# Side-chain substitutions in a minibinder for FliS

The site on FliS, a flagellar secretion chaperone from Actinomycetota, poses a problem of mixed chemistry. Its helices display leucine, methionine, isoleucine and phenylalanine alongside arginines and acidic residues, so a binder has to cover nonpolar surface while leaving the charges paired or in water. The starting design is a 94-residue minibinder.

Target sequence: MQTAINRFQQDSIVTASPARLLTMLYDRLLLDIGRAEKALRGQNRVEAHKNLTHAQDIIAELMSSLRMDVWDGAEGLMALYVYAMKELVNANVQSDADKAQEIRELFEPLADAWKQAAAQLEAEEAKSTGIAKNGEVKRNSRGDLGVG

Starting binder: MKKLSYEEVKEWLEKKFEKDSENYDKNYKKFIQMFLLAIDPEDEGEWFLYIDKDGNELVFNDKSDLVFAYFSDTGKFHLLTKEQFEEIIEEDEE

Backbone model:
């Protein structure tokens, strides 16, 4: 019968880790702010507003996802999100491209840190998963099946 | 394979997975919200829907490694790697 789905269901779900989803959000946040920065320098306020508003939506999602009781750095990160939210609003209202640039540069090292953390987790999971998976595919490929 | 617009991808995510009652609120709602915020509608890649012979649905983009899977037997949502997506497609075509 169909076995591909059973294989994924029995394996740990490593395909969509929280770290990978978090890096996707940070990548989009940087993209939004970068697009807004460019739009502000080109005096395109409609495009700047669209991208800054979306960046604010991403920061709000990050704030709502932050576990304050799990990690002792969470208070500092929350303060950063609150500051960034305020300054992106100011950049939008004041058409301040330099402010948008400052916030983008503030988030860049965070995005890099999350990407490195995600890569380390994937490498560690590959070692463990490789041990758990390595015998199944090779044993079944030798043609042990009977032709019924 | 069927080509999907960005709005059709959003609709698929929001409507198809809402039927998973308790898990939608705990696991999928947050994931879908984060995904919808993360995708870029100005991305020049194209979205596609693949439905396998068991009724599983795979939504993917041709310019990125974003692959979403809905497995009909569990009602569960996964984000797959491109390699896992290709394995599913190859096994379905056998």
């Amino acid at each position: 019968m169909q076995t591909a789905i059973n294989r994924f269901q029995q394996d740990s779900i490593v395909t969509a880790s929280p770290a990978r989803l978090l890096t996707m959000l940070y990548d989009r946040l940087l993209l939004d702010i970068g697009r807004a920065e460019k739009a502000l320098r080109g005096q395109n306020r409609v495009e700047a507003h669209k991208n800054l508003t979306h960046a604010q939506d991403i920061i709000a999602e990050l704030m709502s996802s932050l576990r304050m009781d799990v990690w002792d750095g969470a208070e500092g990160l929350m303060a950063l999100y609150v500051y960034a939210m305020k300054e992106l609003v100011n950049a939008n209202v004041q058409s301040d491209a330099d402010k948008a640039q400052e916030i983008r540069e503030l988030f860049e090292p965070l995005a890099d840190a999350w990407k490195q953390a995600a890569a380390q987790l994937e490498a560690e999971e590959a070692k463990s998963t490789g041990i758990a998976k390595n015998g199944e595919v090779k044993r079944n490929s030798r043609g042990d099946l009977g032709v019924g | 394979m069927k080509k999907l617009s960005y709005e059709e991808v959003k609709e698929w995510l929001e409507k198809k997975f809402e039927k998973d009652s308790e898990n939608y609120d705990k696991n999928y709602k947050k994931f879908i919200q984060m995904f919808l915020l993360a995708i870029d509608p100005e991305d020049e890649g194209e979205w596609f829907l693949y439905i396998d012979k068991d009724g599983n649905e795979l939504v993917f983009n041709d310019k990125s490694d974003l692959v979403f899977a809905y497995f009909s037997d569990t009602g569960k949502f996964h984000l797959l790697t491109k390699e896992q997506f290709e394995e599913i497609i190859e096994e379905d075509e056998e």

All structures and binding changes here are computed predictions rather than experimental observations. Each step modifies the baseline, meaning the best binder design so far, and is compared with it.

## Step 1: p.Lys30Glu + p.Asp40Phe + p.Asp52Tyr

This combination ranks lower than the starting design, which remains the baseline. Originally, binder Lys30 forms a salt bridge with target Glu61 and hydrogen bonds with Ser64 and Ser65. Binder Asp40 pairs with target Arg35, while binder Asp52 only grazes the target. The variant cannot be placed reliably, but reversing one paired charge and removing another plausibly costs both bridges.

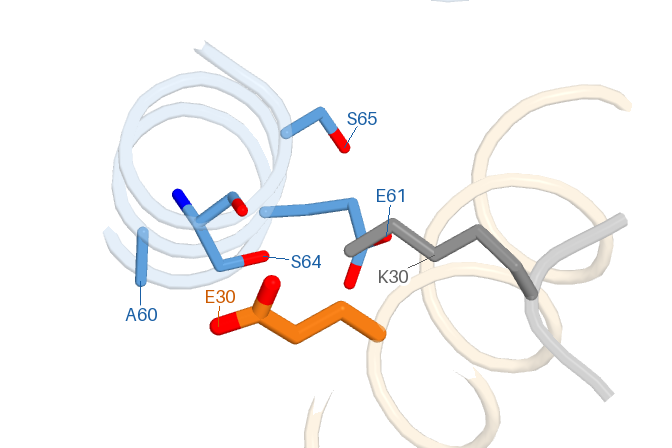
The p.Lys30Glu substitution, overlaid on the earlier pose near target Ala60, Glu61, Ser64 and Ser65, with the old side chain gray, the new one orange and target residues blue. Here and below, any dashes link polar atoms that lie close in one sampled model; the text counts only contacts that most of the models share.

## Step 2: p.Leu13Ile + p.Asp20Asn + p.Asp52Thr

Predicted binding is stronger with these substitutions, and all three enter the baseline. Binder positions 13 and 20, in helix 1, make no lasting target contact before or after. In strand 2, Asp52 brushes target Gln2 and Ile5, and its threonine replacement brushes only Ile5. Elsewhere, binder Glu87 gains packing against target Ala4, while binder Asp40 and Leu79 lose theirs against target Leu31 and Ala16, respectively. These shifts neither explain the gain nor single out a substitution.

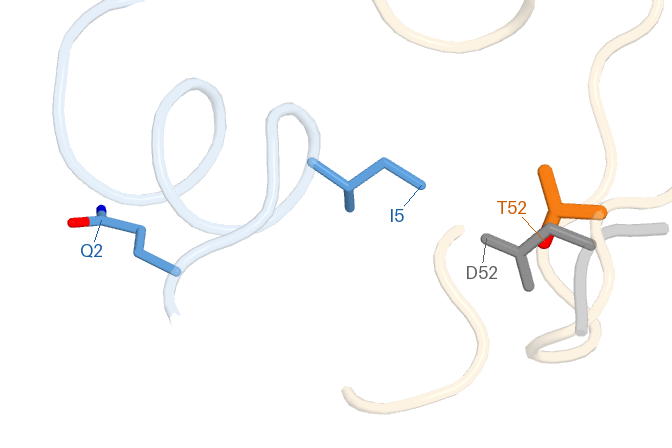
The p.Asp52Thr substitution beside target Gln2 and Ile5.

## Step 3: p.Leu37Ala + p.Asp40Glu + p.Ile88Val

The trio is expected to hurt badly and is dropped. In the baseline, Leu37 of binder helix 2 lies against target Asp57, Ile58 and Glu61, and Ile88 of binder helix 3 covers target Ile5 and Phe8. Binder Asp40 bridges to target Arg35. No dependable pose emerges for the variant. Trimming two nonpolar side chains may loosen both patches, and the longer glutamate may fit poorly despite keeping its charge.

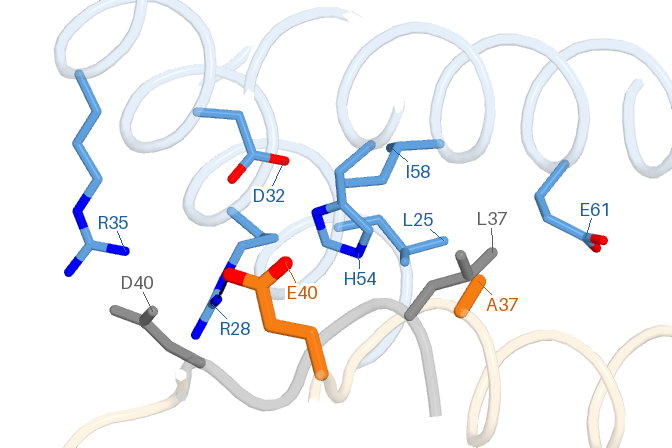
The p.Leu37Ala + p.Asp40Glu substitutions near target Arg28, Arg35, His54, Ile58 and Glu61.

## Step 4: p.Tyr28Glu

The p.Tyr28Glu substitution is predicted to be helpful and is carried forward. Neither tyrosine nor glutamate at this position in binder helix 2 keeps a steady contact with the target. An effect on the helix or on overall charge is possible, but the contacts offer no explanation.

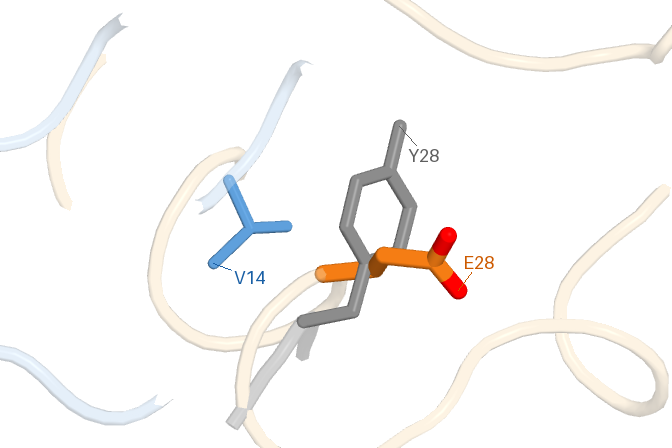
The p.Tyr28Glu substitution, shown with target Val14.

## Step 5: p.Lys26Arg + p.Asn27Val + p.Ile39Gln

The modelled interaction gets much weaker, so the baseline stands. Binder position 26 has no stable target contact either way, and position 27 loses a faint touch on target Asp144. At binder loop position 39, glutamine retains the backbone hydrogen bond to target Arg28, and binder Leu37 gains packing against target His54. Little in these contacts accounts for so large a loss.

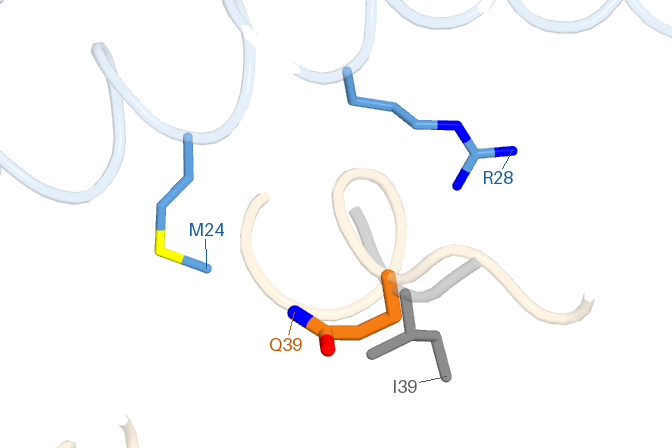
The p.Ile39Gln substitution near target Met24 and Arg28.

## Step 6: p.Ile39Asp

On its own, p.Ile39Asp ranks far lower and is discarded. An acid near target Arg28 might look attractive, but binder Ile39 meets that arginine through its backbone, and the variant has no trustworthy placement. Isoleucine may help shape the loop, or another negative charge next to binder Asp40 may disturb it.

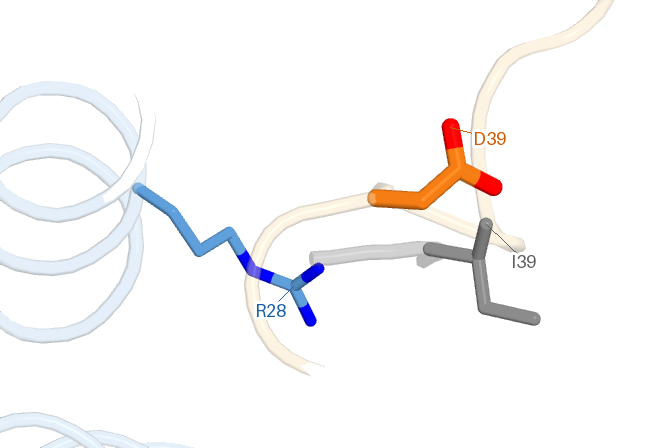
The p.Ile39Asp substitution with target Arg28.

## Step 7: p.Lys26Tyr + p.Pro41Asp + p.Glu91Phe

Predicted binding is weaker for this set, and it is not kept. Binder Tyr26 gains a hydrogen bond to the backbone of target Ser64, while binder Asp41 and Asp40 gain salt bridges to target Lys50 and Arg28, respectively. In binder helix 3, Phe91 still rests against target Thr3 and Ala4 but lacks glutamate's hydrogen bond to the Ala4 backbone. Binder Glu87 also loses its bridge to target Arg7. These losses, or the removal of a loop-stiffening proline, may outweigh the new polar contacts.

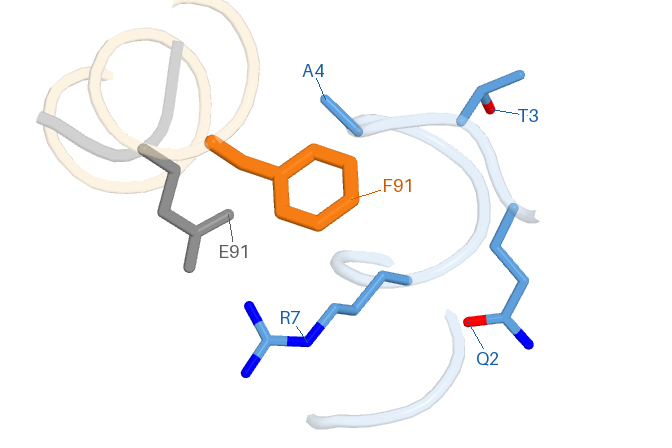
The p.Glu91Phe substitution beside target Gln2, Thr3, Ala4 and Arg7.

## Step 8: p.Lys30Arg + p.Phe35Thr + p.Leu79Gly

Together these are predicted to be very harmful, leaving the baseline unchanged. Binder position 30 has only marginal contacts with either side chain. Phe35 in binder helix 2 sits against target Met24, whereas threonine just reaches target Leu21. Leu79 in binder strand 5 leans on target Arg20, whereas glycine merely skims target Ser12. The bridge from binder Glu42 to target Lys50 also goes. Lost nonpolar bulk is a likely cause, though the positions cannot be separated.

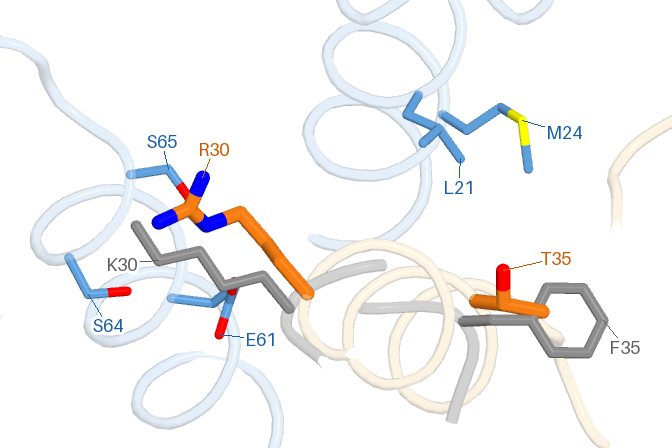
The p.Lys30Arg + p.Phe35Thr substitutions with target Leu21, Met24, Glu61, Ser64 and Ser65.

## Step 9: p.Ile39Tyr

The p.Ile39Tyr variant ranks lower and is set aside. The backbone hydrogen bond to target Arg28 survives, and binder Phe31, Leu37 and Ala38 gain packing against target Val14, His54 and Leu25, respectively. The contacts therefore do not explain the decline. Tyrosine costs less than aspartate, which suggests a loop that prefers nonpolar character and suits isoleucine's compact, branched shape.

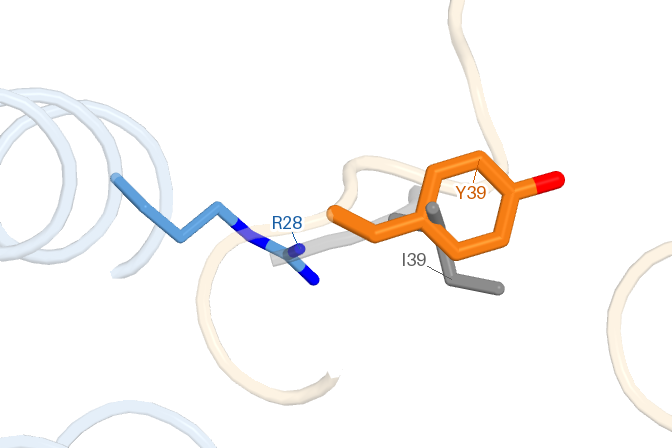
The p.Ile39Tyr substitution next to target Arg28.

## Step 10: p.Asp40Leu + p.Phe71Pro + p.Phe77Ser

With this set the modelled interaction gets far weaker, and the baseline is retained. The binder shifts on the target. Its Leu40 cannot replace aspartate's bridge to target Arg35, and binder Glu42 loses that partner too, although binder Asp43 and Glu44 take it up. In strand 4, binder Pro71 keeps phenylalanine's contact with target Ile5 but loses Gln9. Binder position 77, previously unengaged, gains packing and a backbone hydrogen bond with target Ile13, while binder Leu37 loses its hydrogen bond to target His54. Rearranged charges and a strand distorted by proline could both contribute.

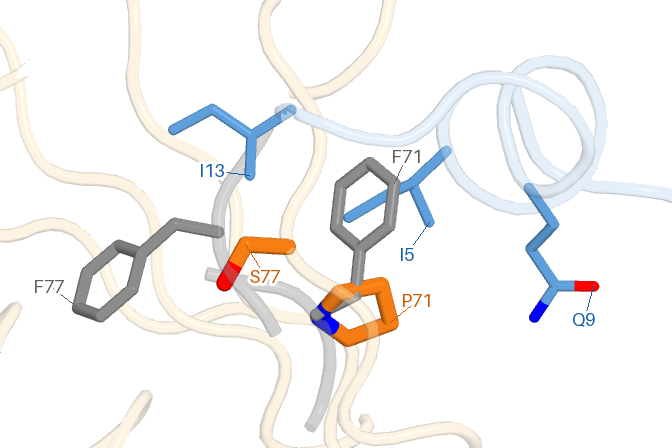
The p.Phe71Pro + p.Phe77Ser substitutions near target Ile5, Gln9 and Ile13.

## Step 11: p.Ile39Tyr + p.Asp73Glu + p.His78Leu

This variant ranks far lower and goes no further. Binder Tyr39 again keeps the backbone bond to target Arg28. Binder loop residue Asp73 hydrogen-bonds to target Gln9, whereas glutamate only grazes target Asn6 and Gln9. At binder position 78, histidine and leucine both contact target Ile13, which binder Glu28 and Ile32 now reach as well. Because p.Ile39Tyr alone costs less, one or both of the added substitutions appear to deepen the loss, perhaps through the missing hydrogen bond.

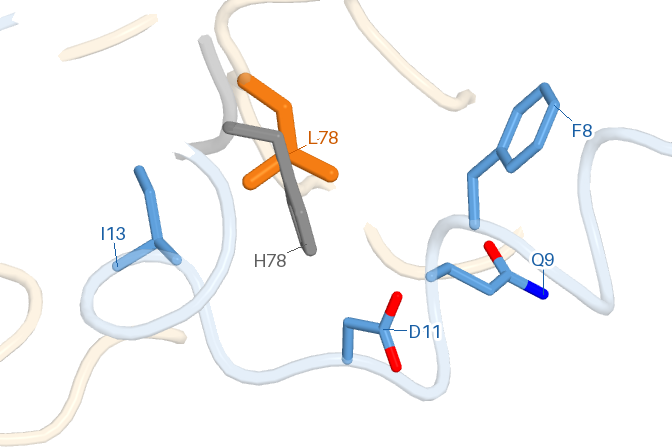
The p.His78Leu substitution with target Phe8, Gln9, Asp11 and Ile13.

## Step 12: p.Ala38Glu + p.Glu42Ala + p.Thr81Gln

Predicted binding is much weaker, and none of the three is adopted. Binder Glu38 stays against target Met24, bringing a charge to nonpolar surface previously met by a methyl group. The backbone bond to target Arg28 moves from binder position 39 to 38. Binder Ala42 makes a backbone bond to target Arg35 but forfeits glutamate's bridges to Arg35 and Lys50, while binder Asp43 picks up both arginines. Binder position 81 remains peripheral. Crowding at position 38 and the reorganized loop are plausible costs.

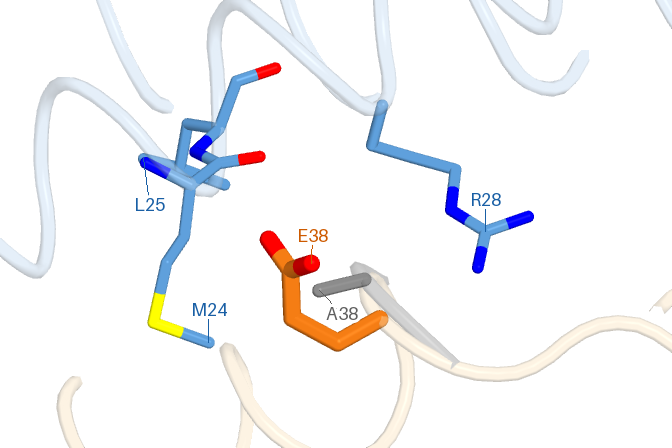
The p.Ala38Glu substitution near target Met24, Leu25 and Arg28.

## Step 13: p.Leu66Ile

The p.Leu66Ile substitution is expected to help greatly and joins the baseline. Both isomers contact target Met24 from a binder loop. The new packing appears in helix 2, where binder Leu37 meets target His54 and binder Ala38 meets target Leu25. Branching closer to the backbone may let this region seat more snugly. However, the same contacts appear with p.Ile39Tyr, so they cannot be the whole explanation.

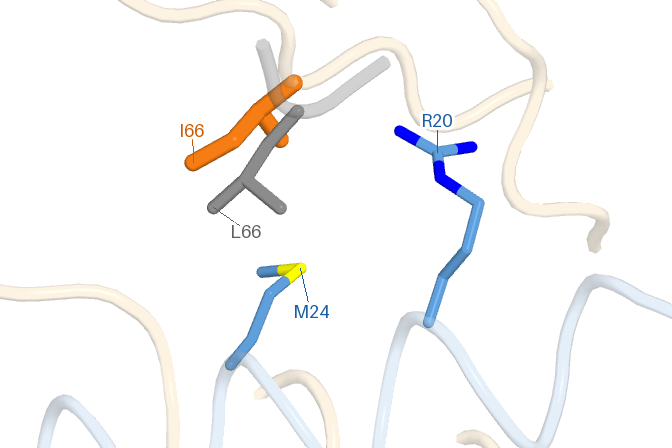
The p.Leu66Ile substitution beside target Arg20 and Met24.

## Step 14: p.Ile66Arg

With p.Ile66Arg the modelled interaction gets much weaker, so isoleucine stays. Arginine still reaches target Met24, but binder Phe35 loses that methionine and binder Ala38 loses target Leu25. Binder Leu37 gains contacts with target Asp57 and Ile58. A long, charged side chain probably disrupts the nonpolar cluster that leucine and isoleucine can both join.

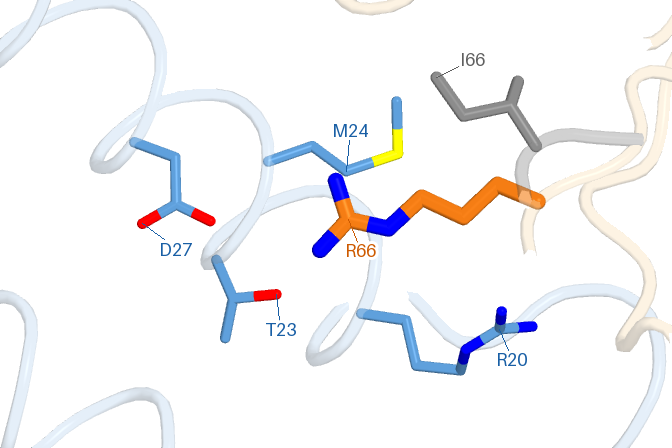
The p.Ile66Arg substitution with target Arg20, Thr23, Met24 and Asp27.

## Step 15: p.Asn56Val

The p.Asn56Val substitution is predicted to be harmful and is left out. Both side chains lie against target Ile5 from binder strand 3. Binder Gln84 gains a hydrogen bond to target Ser12, while binder Glu87 loses packing against target Ala4. This exchange gives no clear reason for the decline.

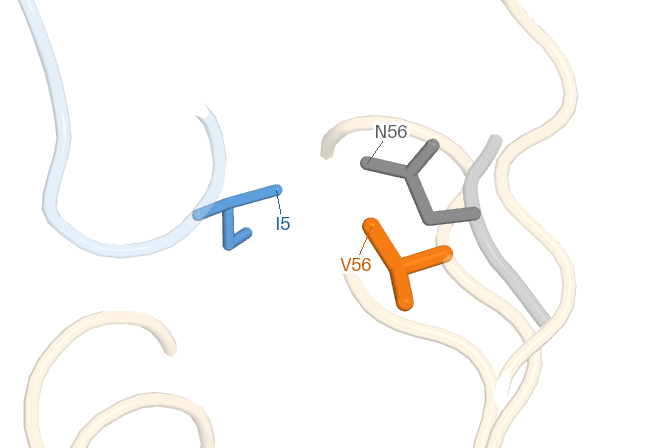
The p.Asn56Val substitution beside target Ile5.

## The resulting design

The best design is the baseline from step 13, carrying p.Leu13Ile + p.Asp20Asn + p.Tyr28Glu + p.Asp52Thr + p.Leu66Ile. It ranks far higher than the start, and its interface is predicted with confidence.

Final binder: MKKLSYEEVKEWIEKKFEKNSENYDKNEKKFIQMFLLAIDPEDEGEWFLYITKDGNELVFNDKSDIVFAYFSDTGKFHLLTKEQFEEIIEEDEE

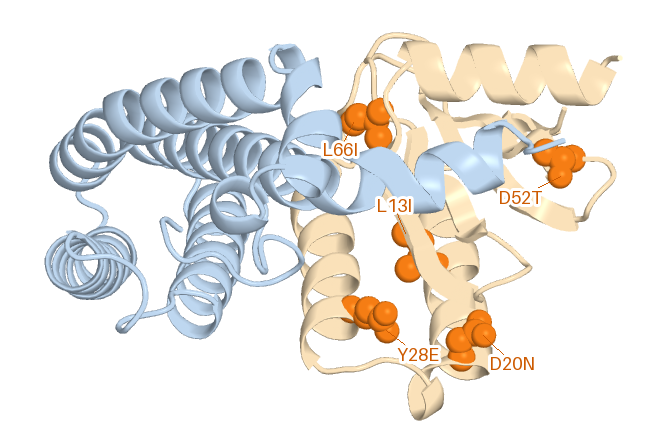
The whole final complex, with the target pale blue, the binder pale orange and side chains that differ from the start as orange spheres.

## What FliS wants from a binder

The predictions favor a closely fitted nonpolar core over target Leu21, Met24 and Leu25, built from binder Phe31, Met34, Phe35, Ala38, Ile66 and Leu79, with Leu37 alongside at target His54 and Glu61. Single substitutions give the clearest preferences: isoleucine at binder positions 66 and 39, glutamate over tyrosine at 28, and asparagine over valine at 56. Combined substitutions suggest, less firmly, keeping bulk at 35, 37 and 79 and a small side chain at 38.

Around this core, the favored design sets acidic binder Asp40 and Glu42 against target Arg35. Nonpolar binder Phe71 and Ile88 cover the patch formed by target Ile5 and Phe8, while binder Glu87 pairs with target Arg7 and binder Glu91 hydrogen-bonds to the backbone of target Ala4.

The predictions argue against arginine at binder position 66 and aspartate at 39 and, more tentatively, against other charges in the core, replacing Asp40 or putting proline in strand 4. Extra contacts alone are a poor guide, since several variants gain them and still rank lower.